Designing an antibody Fv against a RepL domain protein

The target was a protein from Bacillota containing a plasmid replication protein RepL domain. Its site comprised a helix and the strands and loops that follow it near the C-terminus.

Target sequence: MYWAAIIRETFSKLYKDNINGAGYRVFFFLCSEANIDTNIASVSQKRIAEVLGMNKSTVSKAIHLLLDDQYLARTSSGFMINPNLIYAGKGYENEREALREDFSDNLTKIGINQKFELDEETGQLEEPFR

Starting Fv: VH: EVKLLESGPGLVQPSQTLSLTCTVSGFSLTSYSVSWVRQPPGKGLEWIAAIRHKGILEYNSALKSRLSINRDTSKSQVFLKMNSLQTEDTAIYFCTRLRYSGNIDYWGPGTMVTVSS VL: DIQMTQSPPSLSASLGDKVTITCQASQDIINYLAWYQQKPGKAPRQLIRYVKKLNLGTPSRFSGSGSGRDFSFSISNVASEDIASYYCLQNLKGPTFGAGTKLEIK

This is the structural model for those sequences.
């Protein structure tokens, strides 16, 4: 499959959360780097700064915004793109469940509660965890 | 299209080991977790064990010393073993599909296990 | 372990009544609470997840509320097909069912 899958409600979240231009650039770069099987972009903040021509403080602030709103979760090797929002590759039904479990586990490892999930029946992002 | 089907011995004697098999179809064991829930006749539901998509094992703490859960992903089968059976282990045993959120979205029809001399 | 105290153990209602079932957790379970229906001789099915989120196909007369430790499940306009046992389930730590509530129509 040549396609990444973006959930339609992701566009609404992006403009409502009001992440800045640097935030959008960092997010899309990480989406482009994400492994199609794991949704993980194995890249350091230093590497992000180098590729995008941004200083380190700008990248750090962008990453914090993306983590706070759970576009990303930290992993041991980089950043996992939230599979309730975007699949880097396949996005078949049986693969989506495993990816969402992995994302939830990455949050739980550091004591963070998941804030939302995709309702696959309606296509809406639901916030049942608050 | 999602189906889970339990199979087991029906009647077993005290002190023996229970072996149950759940055969699933319509989903992959490498993508979804499977759990076991039991219900003694006329009583409530009790969660027993689960095996997550990555193979992580979870057990009811009160039963953990007697339980073993395993799978064969290529055959779409999950196995539950329970040692040292007693009469209070008599129940219907359900195989279930467990979502990452902890929700159970599909249940098998259950298999009755009677522990009796 | 988290205990779930469900009450009442049984209910008798007339058609069209509103009934309410409660569950209390022994500790804060946030919103990790679901409600299951089990008709006689059948496997249970989930009606509500995350306290108040109705599953697809759950009639709108079913509702859930609560947070933290105290949770409620209600059926407005009780119908004959609602004859069943109802269970809450917490799934924050080592899933635990409530003892169940048997609903009968008088």
């Amino acid at each position: 499959m040549y396609w990444a899958a973006i959930i339609r409600e992701t566009f609404s979240k992006l403009y409502k959360d009001n992440i800045n231009g640097a935030g959008y650039r960092v997010f899309f770069f990480l989406c482009s780097e994400a492994n199609i099987d794991t949704n993980i972009a194995s890249v350091s903040q230093k590497r992000i700064a180098e590729v995008l021509g941004m200083n380190k403080s700008t990248v750090s602030k962008a990453i914090h915004l993306l983590l706070d709103d759970q576009y990303l979760a930290r992993t041991s090797s980089g950043f996992m793109i939230n599979p309730n929002l975007i699949y880097a590759g396949k996005g078949y039904e049986n693969e989506r469940e495993a990816l969402r479990e992995d994302f939830s586990d990455n949050l739980t490892k550091i004591g963070i509660n998941q804030k939302f999930e995709l309702d696959e029946e309606t296509g809406q992002l639901e916030e049942p965890f608050r | 299209e999602v189906k889970l089907l339990e199979s087991g011995p029906g009647l077993v004697q005290p002190s023996q080991t229970l072996s149950l098999t759940c055969t699933v179809s319509g989903f992959s064991l490498t993508s979804y977790s499977v759990s076991w829930v039991r219900q003694p006749p006329g009583k409530g539901l009790e969660w027993i064990a689960a095996i997550r998509h990555k193979g992580i094992l979870e057990y009811n703490s009160a039963l953990k010393s007697r339980l073993s859960i395993n799978r064969d992903t290529s055959k779409s089968q999950v196995f539950l073993k329970m040692n040292s059976l007693q009469t209070e282990d008599t129940a219907i045993y359900f195989c279930t599909r467990l979502r990452y959120s902890g929700n159970i979205d599909y249940w098998g029809p259950g298999t009755m296990v009677t522990v009796s001399s | 372990d988290i205990q779930m105290t469900q009450s009442p153990p049984s209910l008798s209602a007339s058609l069209g009544d509103k009934v309410t079932i409660t569950c209390q957790a022994s500790q804060d379970i946030i919103n990790y609470l679901a409600w299951y229906q089990q008709k006689p001789g059948k496997a249970p099915r989930q009606l509500i997840r995350y306290v108040k989120k109705l599953n697809l196909g759950t009639p709108s007369r079913f509702s859930g509320s609560g947070s933290g430790r105290d949770f409620s499940f209600s059926i407005s306009n009780v119908a004959s097909e609602d004859i069943a046992s109802y269970y809450c389930l917490q799934n924050l730590k080592g899933p635990t069912f409530g003892a169940g509530t048997k609903l009968e129509i008088k």

All structures and binding outcomes described here were computed, not measured. Numbering is sequential along each chain. Binder residues are marked heavy or light, and unmarked residues belong to the target.

In the starting model, the heavy chain loops lay along the helix from N94 to S104, while the light chain met D119, E121, E126, P128 and F129. Both chains reached E117. Each mutant was made from, and compared with, the best design so far, called the reference.

Computationally, the mutant carrying heavy L98→R / light R49→Q / light Y50→F bound far less favorably than the reference. Light R49, in the framework, had formed a salt bridge with D119, and light Y50, in CDR-L2, had hydrogen-bonded to E117 while resting against P128 and F129. Heavy L98 had only grazed E97. Losing the charge and the hydroxyl may have hurt, but the mutant could not be placed reliably, so the cause stayed open.

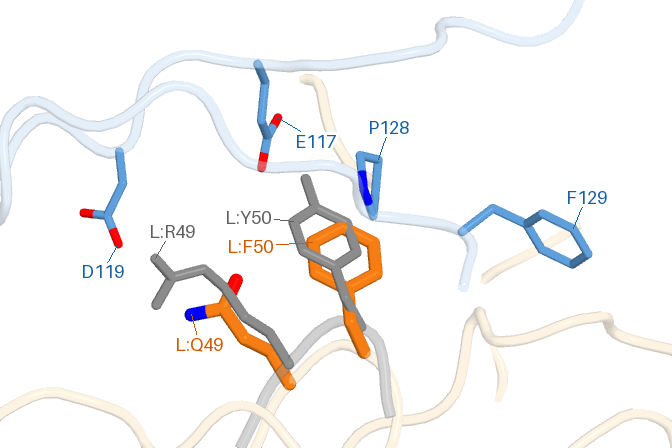
Light Y50→F / light R49→Q near E117, D119, P128 and F129, with old side chains gray, new ones orange and target residues blue. Dashes in these pictures mark polar contacts in a single prediction; the description keeps to bonds found in a majority of the models.

Once heavy Y100→V / light Y32→V / light L56→I were made, the predicted interaction was severely undermined. Heavy Y100, in CDR-H3, had lain along the helix and hydrogen-bonded to E117, light Y32 had leaned on F129, and light L56 on E121. No dependable pose emerged. Valine was plausibly too short to span helix and strand as heavy Y100 had, though that mutation was not tested alone.

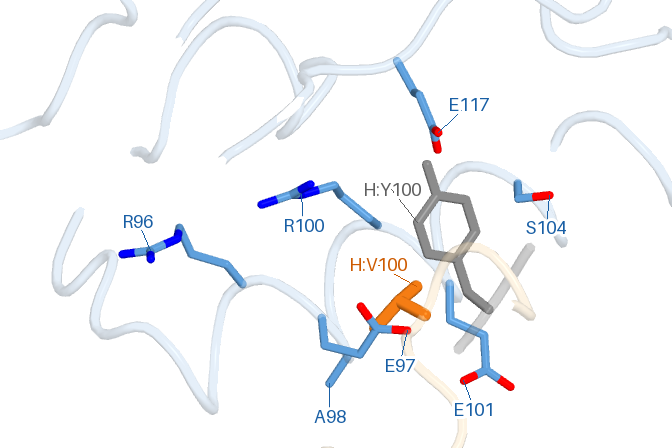
Heavy Y100→V laid onto the reference pose, near target E97, R100, E101, S104 and E117.

The prediction for heavy S101→T / light Y32→L was affinity-enhancing, and this mutant became the reference. Heavy T101 merely brushed E117, as the serine had, and light L32 made only glancing contact with T108 and F129. Elsewhere, light I30 gained contact with N113, while light R49 lost its bridge to D119. These contacts did not clearly explain the gain.

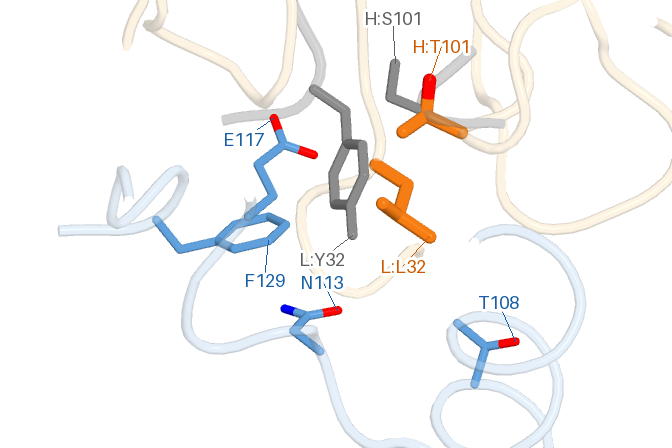
Light Y32→L / heavy S101→T near T108, N113, E117 and F129.

In the model, the mutant carrying heavy Y100→R / heavy G102→H / light K52→S bound far more favorably than the reference, and replaced it. The pose shifted. Heavy R100 formed a salt bridge with D105 and lay against S104 and T108, and the backbone hydrogen bond at this position moved from E97 to E101. Heavy T101 took over the hydrogen bond to E117, and heavy Y32 gained one to E97. Heavy H102 and light S52 only skimmed E117 and F129, respectively. Arginine, with a long stem and a positive tip suited to an acidic helix, was the likeliest contributor, although the three mutations were not separated.

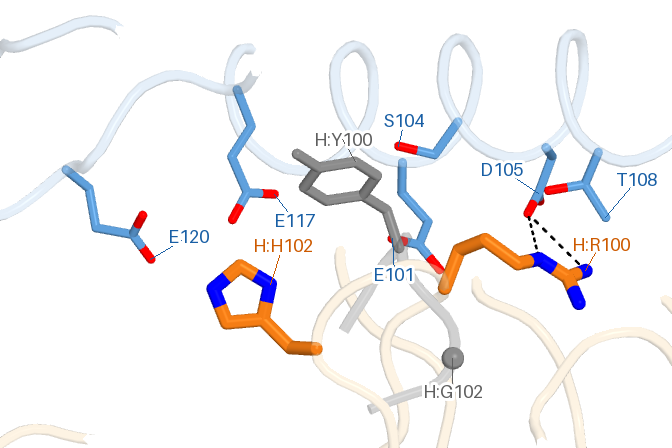
Heavy Y100→R / heavy G102→H, with the old binder laid onto the new pose, near E101, S104, D105, T108 and E117.

With heavy I104→L / light I30→L / light L32→N in place, the modelled interaction was greatly weakened. Light I30 had touched T108 and G111, whereas light L30 kept only G111 of the two. Its backbone hydrogen-bonded to N113, as did light N32, and heavy position 104 stayed off the interface. Heavy R100 also lost T108, and heavy Y32 lost its bond to E97. The new polar contacts apparently did not repay these losses.

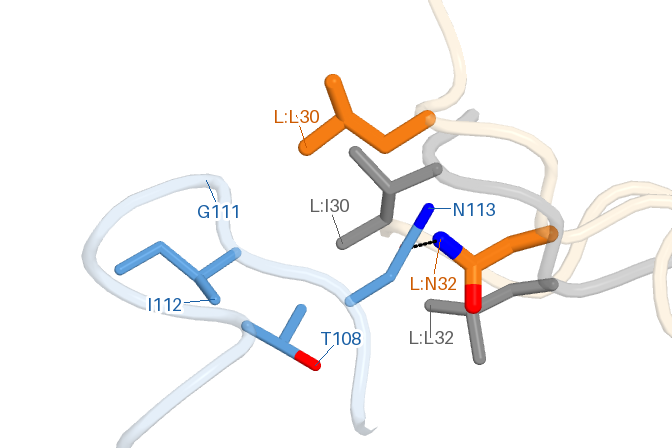
Light I30→L / light L32→N near T108, G111, I112 and N113.

Heavy R52→K / light G94→L was predicted to be roughly affinity-neutral, and the reference was kept. Neither position held a lasting contact with the target before or after, which fitted the outcome.

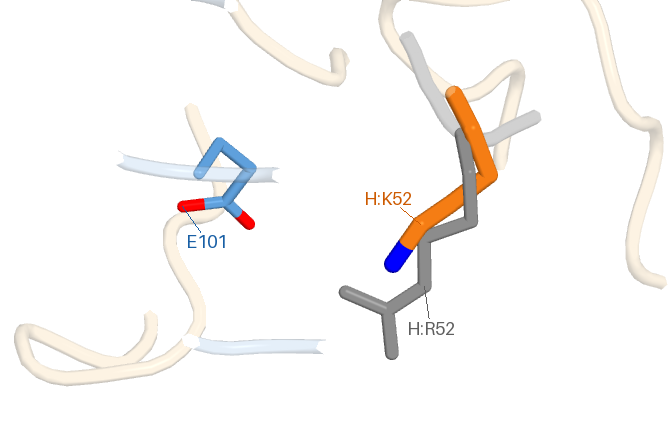
Heavy R52→K near E101.

By computation, the mutant carrying heavy R100→T / light K53→R bound much less favorably than the reference. Heavy T100 hydrogen-bonded to E101 and D105, but gave up the salt bridge and no longer reached T108. Light R53 preserved the lysine's bridge to E126. This suggested that a short, neutral side chain was a poor substitute for heavy R100.

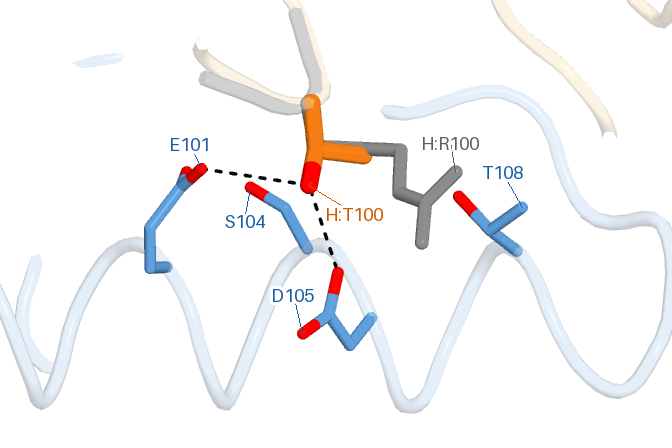
Heavy R100→T near E101, S104, D105 and T108.

After light R49→K / light L56→I, the predicted interaction remained about as in the reference, which was retained. Light R49 had by now been paired with E117, and the shorter lysine lost that salt bridge. Heavy H102 gained a hydrogen bond to E117, perhaps compensating, while light I56 came just within reach of E121.

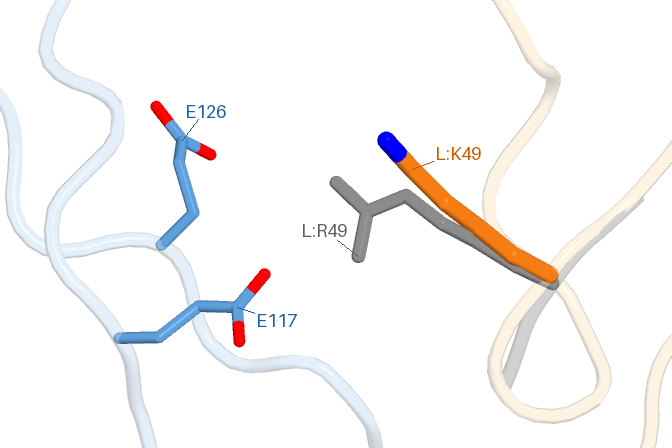
Light R49→K near E117 and E126.

The prediction for heavy R99→Y / light N31→M / light L92→W was strongly affinity-reducing. Heavy R99 had formed a salt bridge with E97, while light N31 had grazed N113 and F129, and light L92 had grazed T108. The model found no trustworthy arrangement. Either the lost charge or crowding by the larger light chain residues could have been responsible.

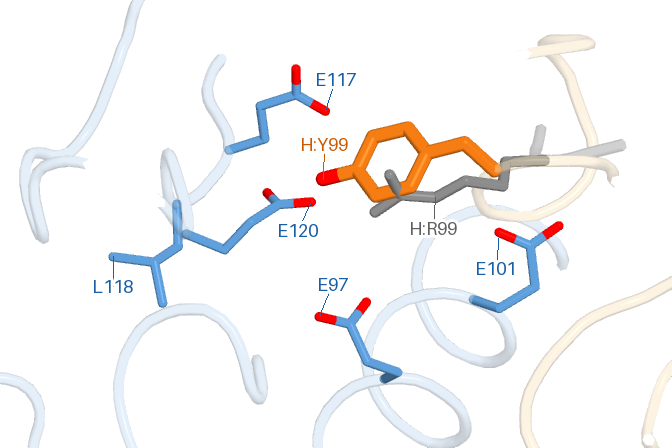
Heavy R99→Y laid onto the reference pose, near E97, E101, E117 and E120.

Computationally, the mutant carrying heavy R100→T / light I30→Q / light Y50→M bound far less well than the reference. Threonine again traded the D105 salt bridge for hydrogen bonds, and both it and light Q30 lost T108. Light Y50 had hydrogen-bonded to the Q114 backbone and set its ring against P128 and F129, whereas methionine, with neither ring nor hydroxyl, scarcely met Q114 and F129. Each loss may have contributed.

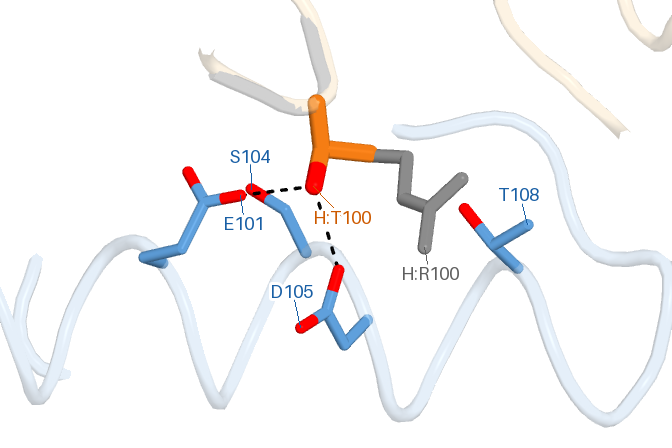
Heavy R100→T beside E101, S104, D105 and T108.

Once heavy R52→K / light I30→L / light L92→V were made, the predicted interaction was strengthened, and this mutant became the reference. Heavy K52 formed a salt bridge with D105, where the arginine had held no stable contact. Light L30 kept T108 and G111 and added N113, while light V92, like the leucine, only brushed T108. Heavy K52 and light L30 had each appeared earlier in mutants that brought no gain, so their value seemed to depend on the accompanying mutations.

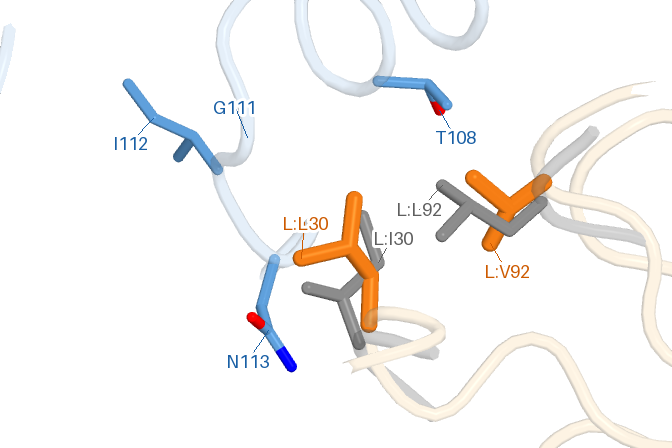
Light I30→L / light L92→V near T108, G111, I112 and N113.

Light L30→T / light Y50→M / light V51→Y was predicted to reduce affinity sharply. Light L30 had covered T108, G111 and N113, light Y50 had engaged Q114, P128 and F129, and light V51 had rested on F129. The mutant had no reliable pose. Disrupted packing against these loops was a reasonable inference, though no single mutation could be blamed.

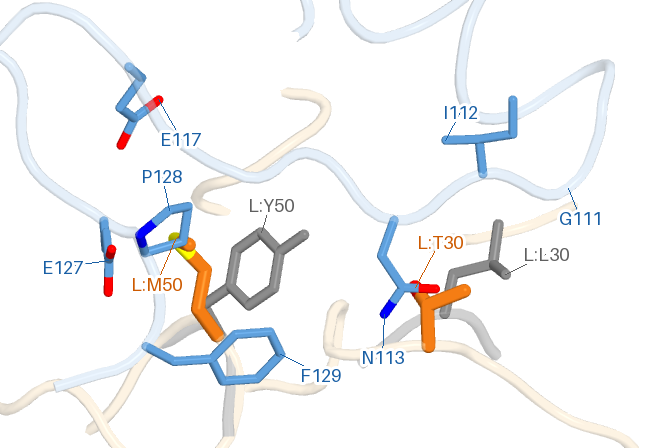
Light L30→T / light Y50→M laid onto the reference pose, near G111, N113, P128 and F129.

In the model, the mutant carrying heavy Y32→L / heavy R100→Y bound much less favorably than the reference. Heavy L32 kept contact with E97 and added E101. Heavy Y100 still covered S104 and T108, but offered D105 a hydrogen bond in place of a salt bridge, and heavy K52 lost its own bridge there. Since the packing survived, the result pointed to charge pairing at D105.

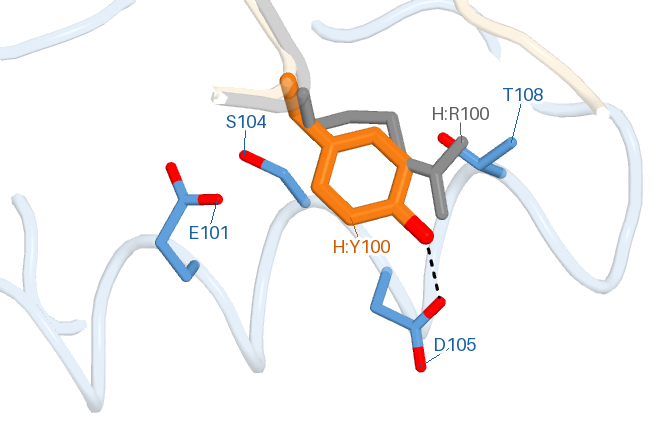
Heavy R100→Y near E101, S104, D105 and T108.

With heavy L98→H / heavy T101→K in place, the computed interaction was badly undermined. Heavy L98 had made only faint contact with E101, and heavy T101 had hydrogen-bonded to E117. No convincing pose was found. Lysine may have been too long for the threonine's place, or histidine may have disturbed the base of CDR-H3.

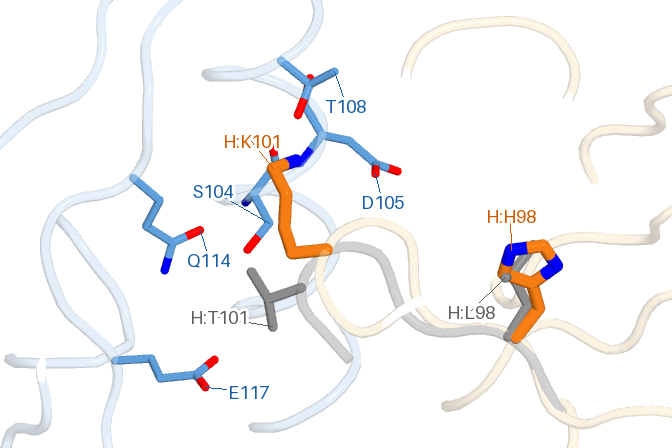
Heavy T101→K / heavy L98→H laid onto the reference pose, near S104, D105, T108, Q114 and E117.

The prediction for heavy K54→N / heavy R100→Y / light P95→T was affinity-reducing. Heavy N54 lost the lysine's salt bridge with D102, heavy Y100 again replaced the D105 bridge with a hydrogen bond, and light position 95 stayed clear of the target. Light R49 regained a bridge to E117, which may have softened the loss of charge along the helix.

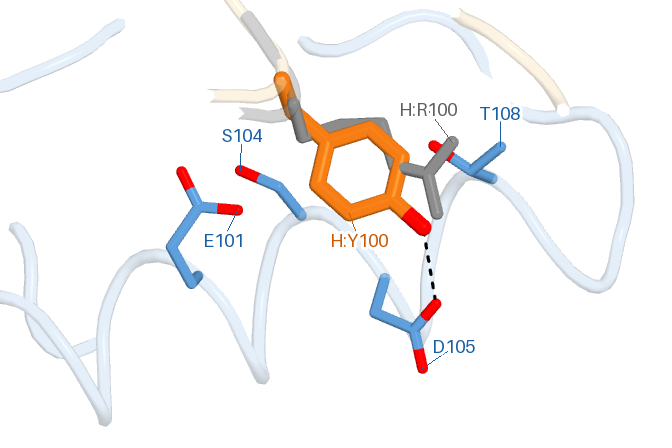
Heavy R100→Y beside E101, S104, D105 and T108.

The best design overall carried heavy R52→K / heavy Y100→R / heavy S101→T / heavy G102→H and light I30→L / light Y32→L / light K52→S / light L92→V. It was predicted to bind far better than the starting Fv, and its interface was modelled with confidence.

Final Fv: VH: EVKLLESGPGLVQPSQTLSLTCTVSGFSLTSYSVSWVRQPPGKGLEWIAAIKHKGILEYNSALKSRLSINRDTSKSQVFLKMNSLQTEDTAIYFCTRLRRTHNIDYWGPGTMVTVSS VL: DIQMTQSPPSLSASLGDKVTITCQASQDILNLLAWYQQKPGKAPRQLIRYVSKLNLGTPSRFSGSGSGRDFSFSISNVASEDIASYYCLQNVKGPTFGAGTKLEIK

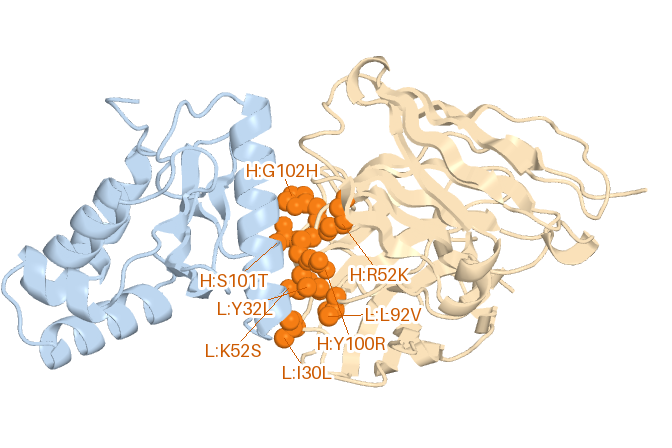
The whole final complex, with the target pale blue, the binder pale orange and the side chains that differ from the start as orange spheres.

Taken together, the predictions favored positive side chains facing the acidic helix: heavy R99 at E97, heavy K54 at D102, and heavy K52 and especially heavy R100 at D105. Heavy S31, heavy Y32 and heavy H53 supported this face, the small hydroxyl-bearing heavy T101 met E117, and light K53 paired with E126. Against the target's loops, they favored an aliphatic residue at light 30, near T108, G111 and N113, and tyrosine at light 50, beside light V51, to cover P128 and F129 and bond to the Q114 backbone.

Because mutations always came in groups, these preferences remained inferences. The predictions argued against neutral replacements for the helix-facing charges, polar residues at light 30, and removing light Y50. Mutants with positive residues at heavy 98 or heavy 101 also fared poorly, so charge appeared useful only where it could sit comfortably opposite an acidic partner.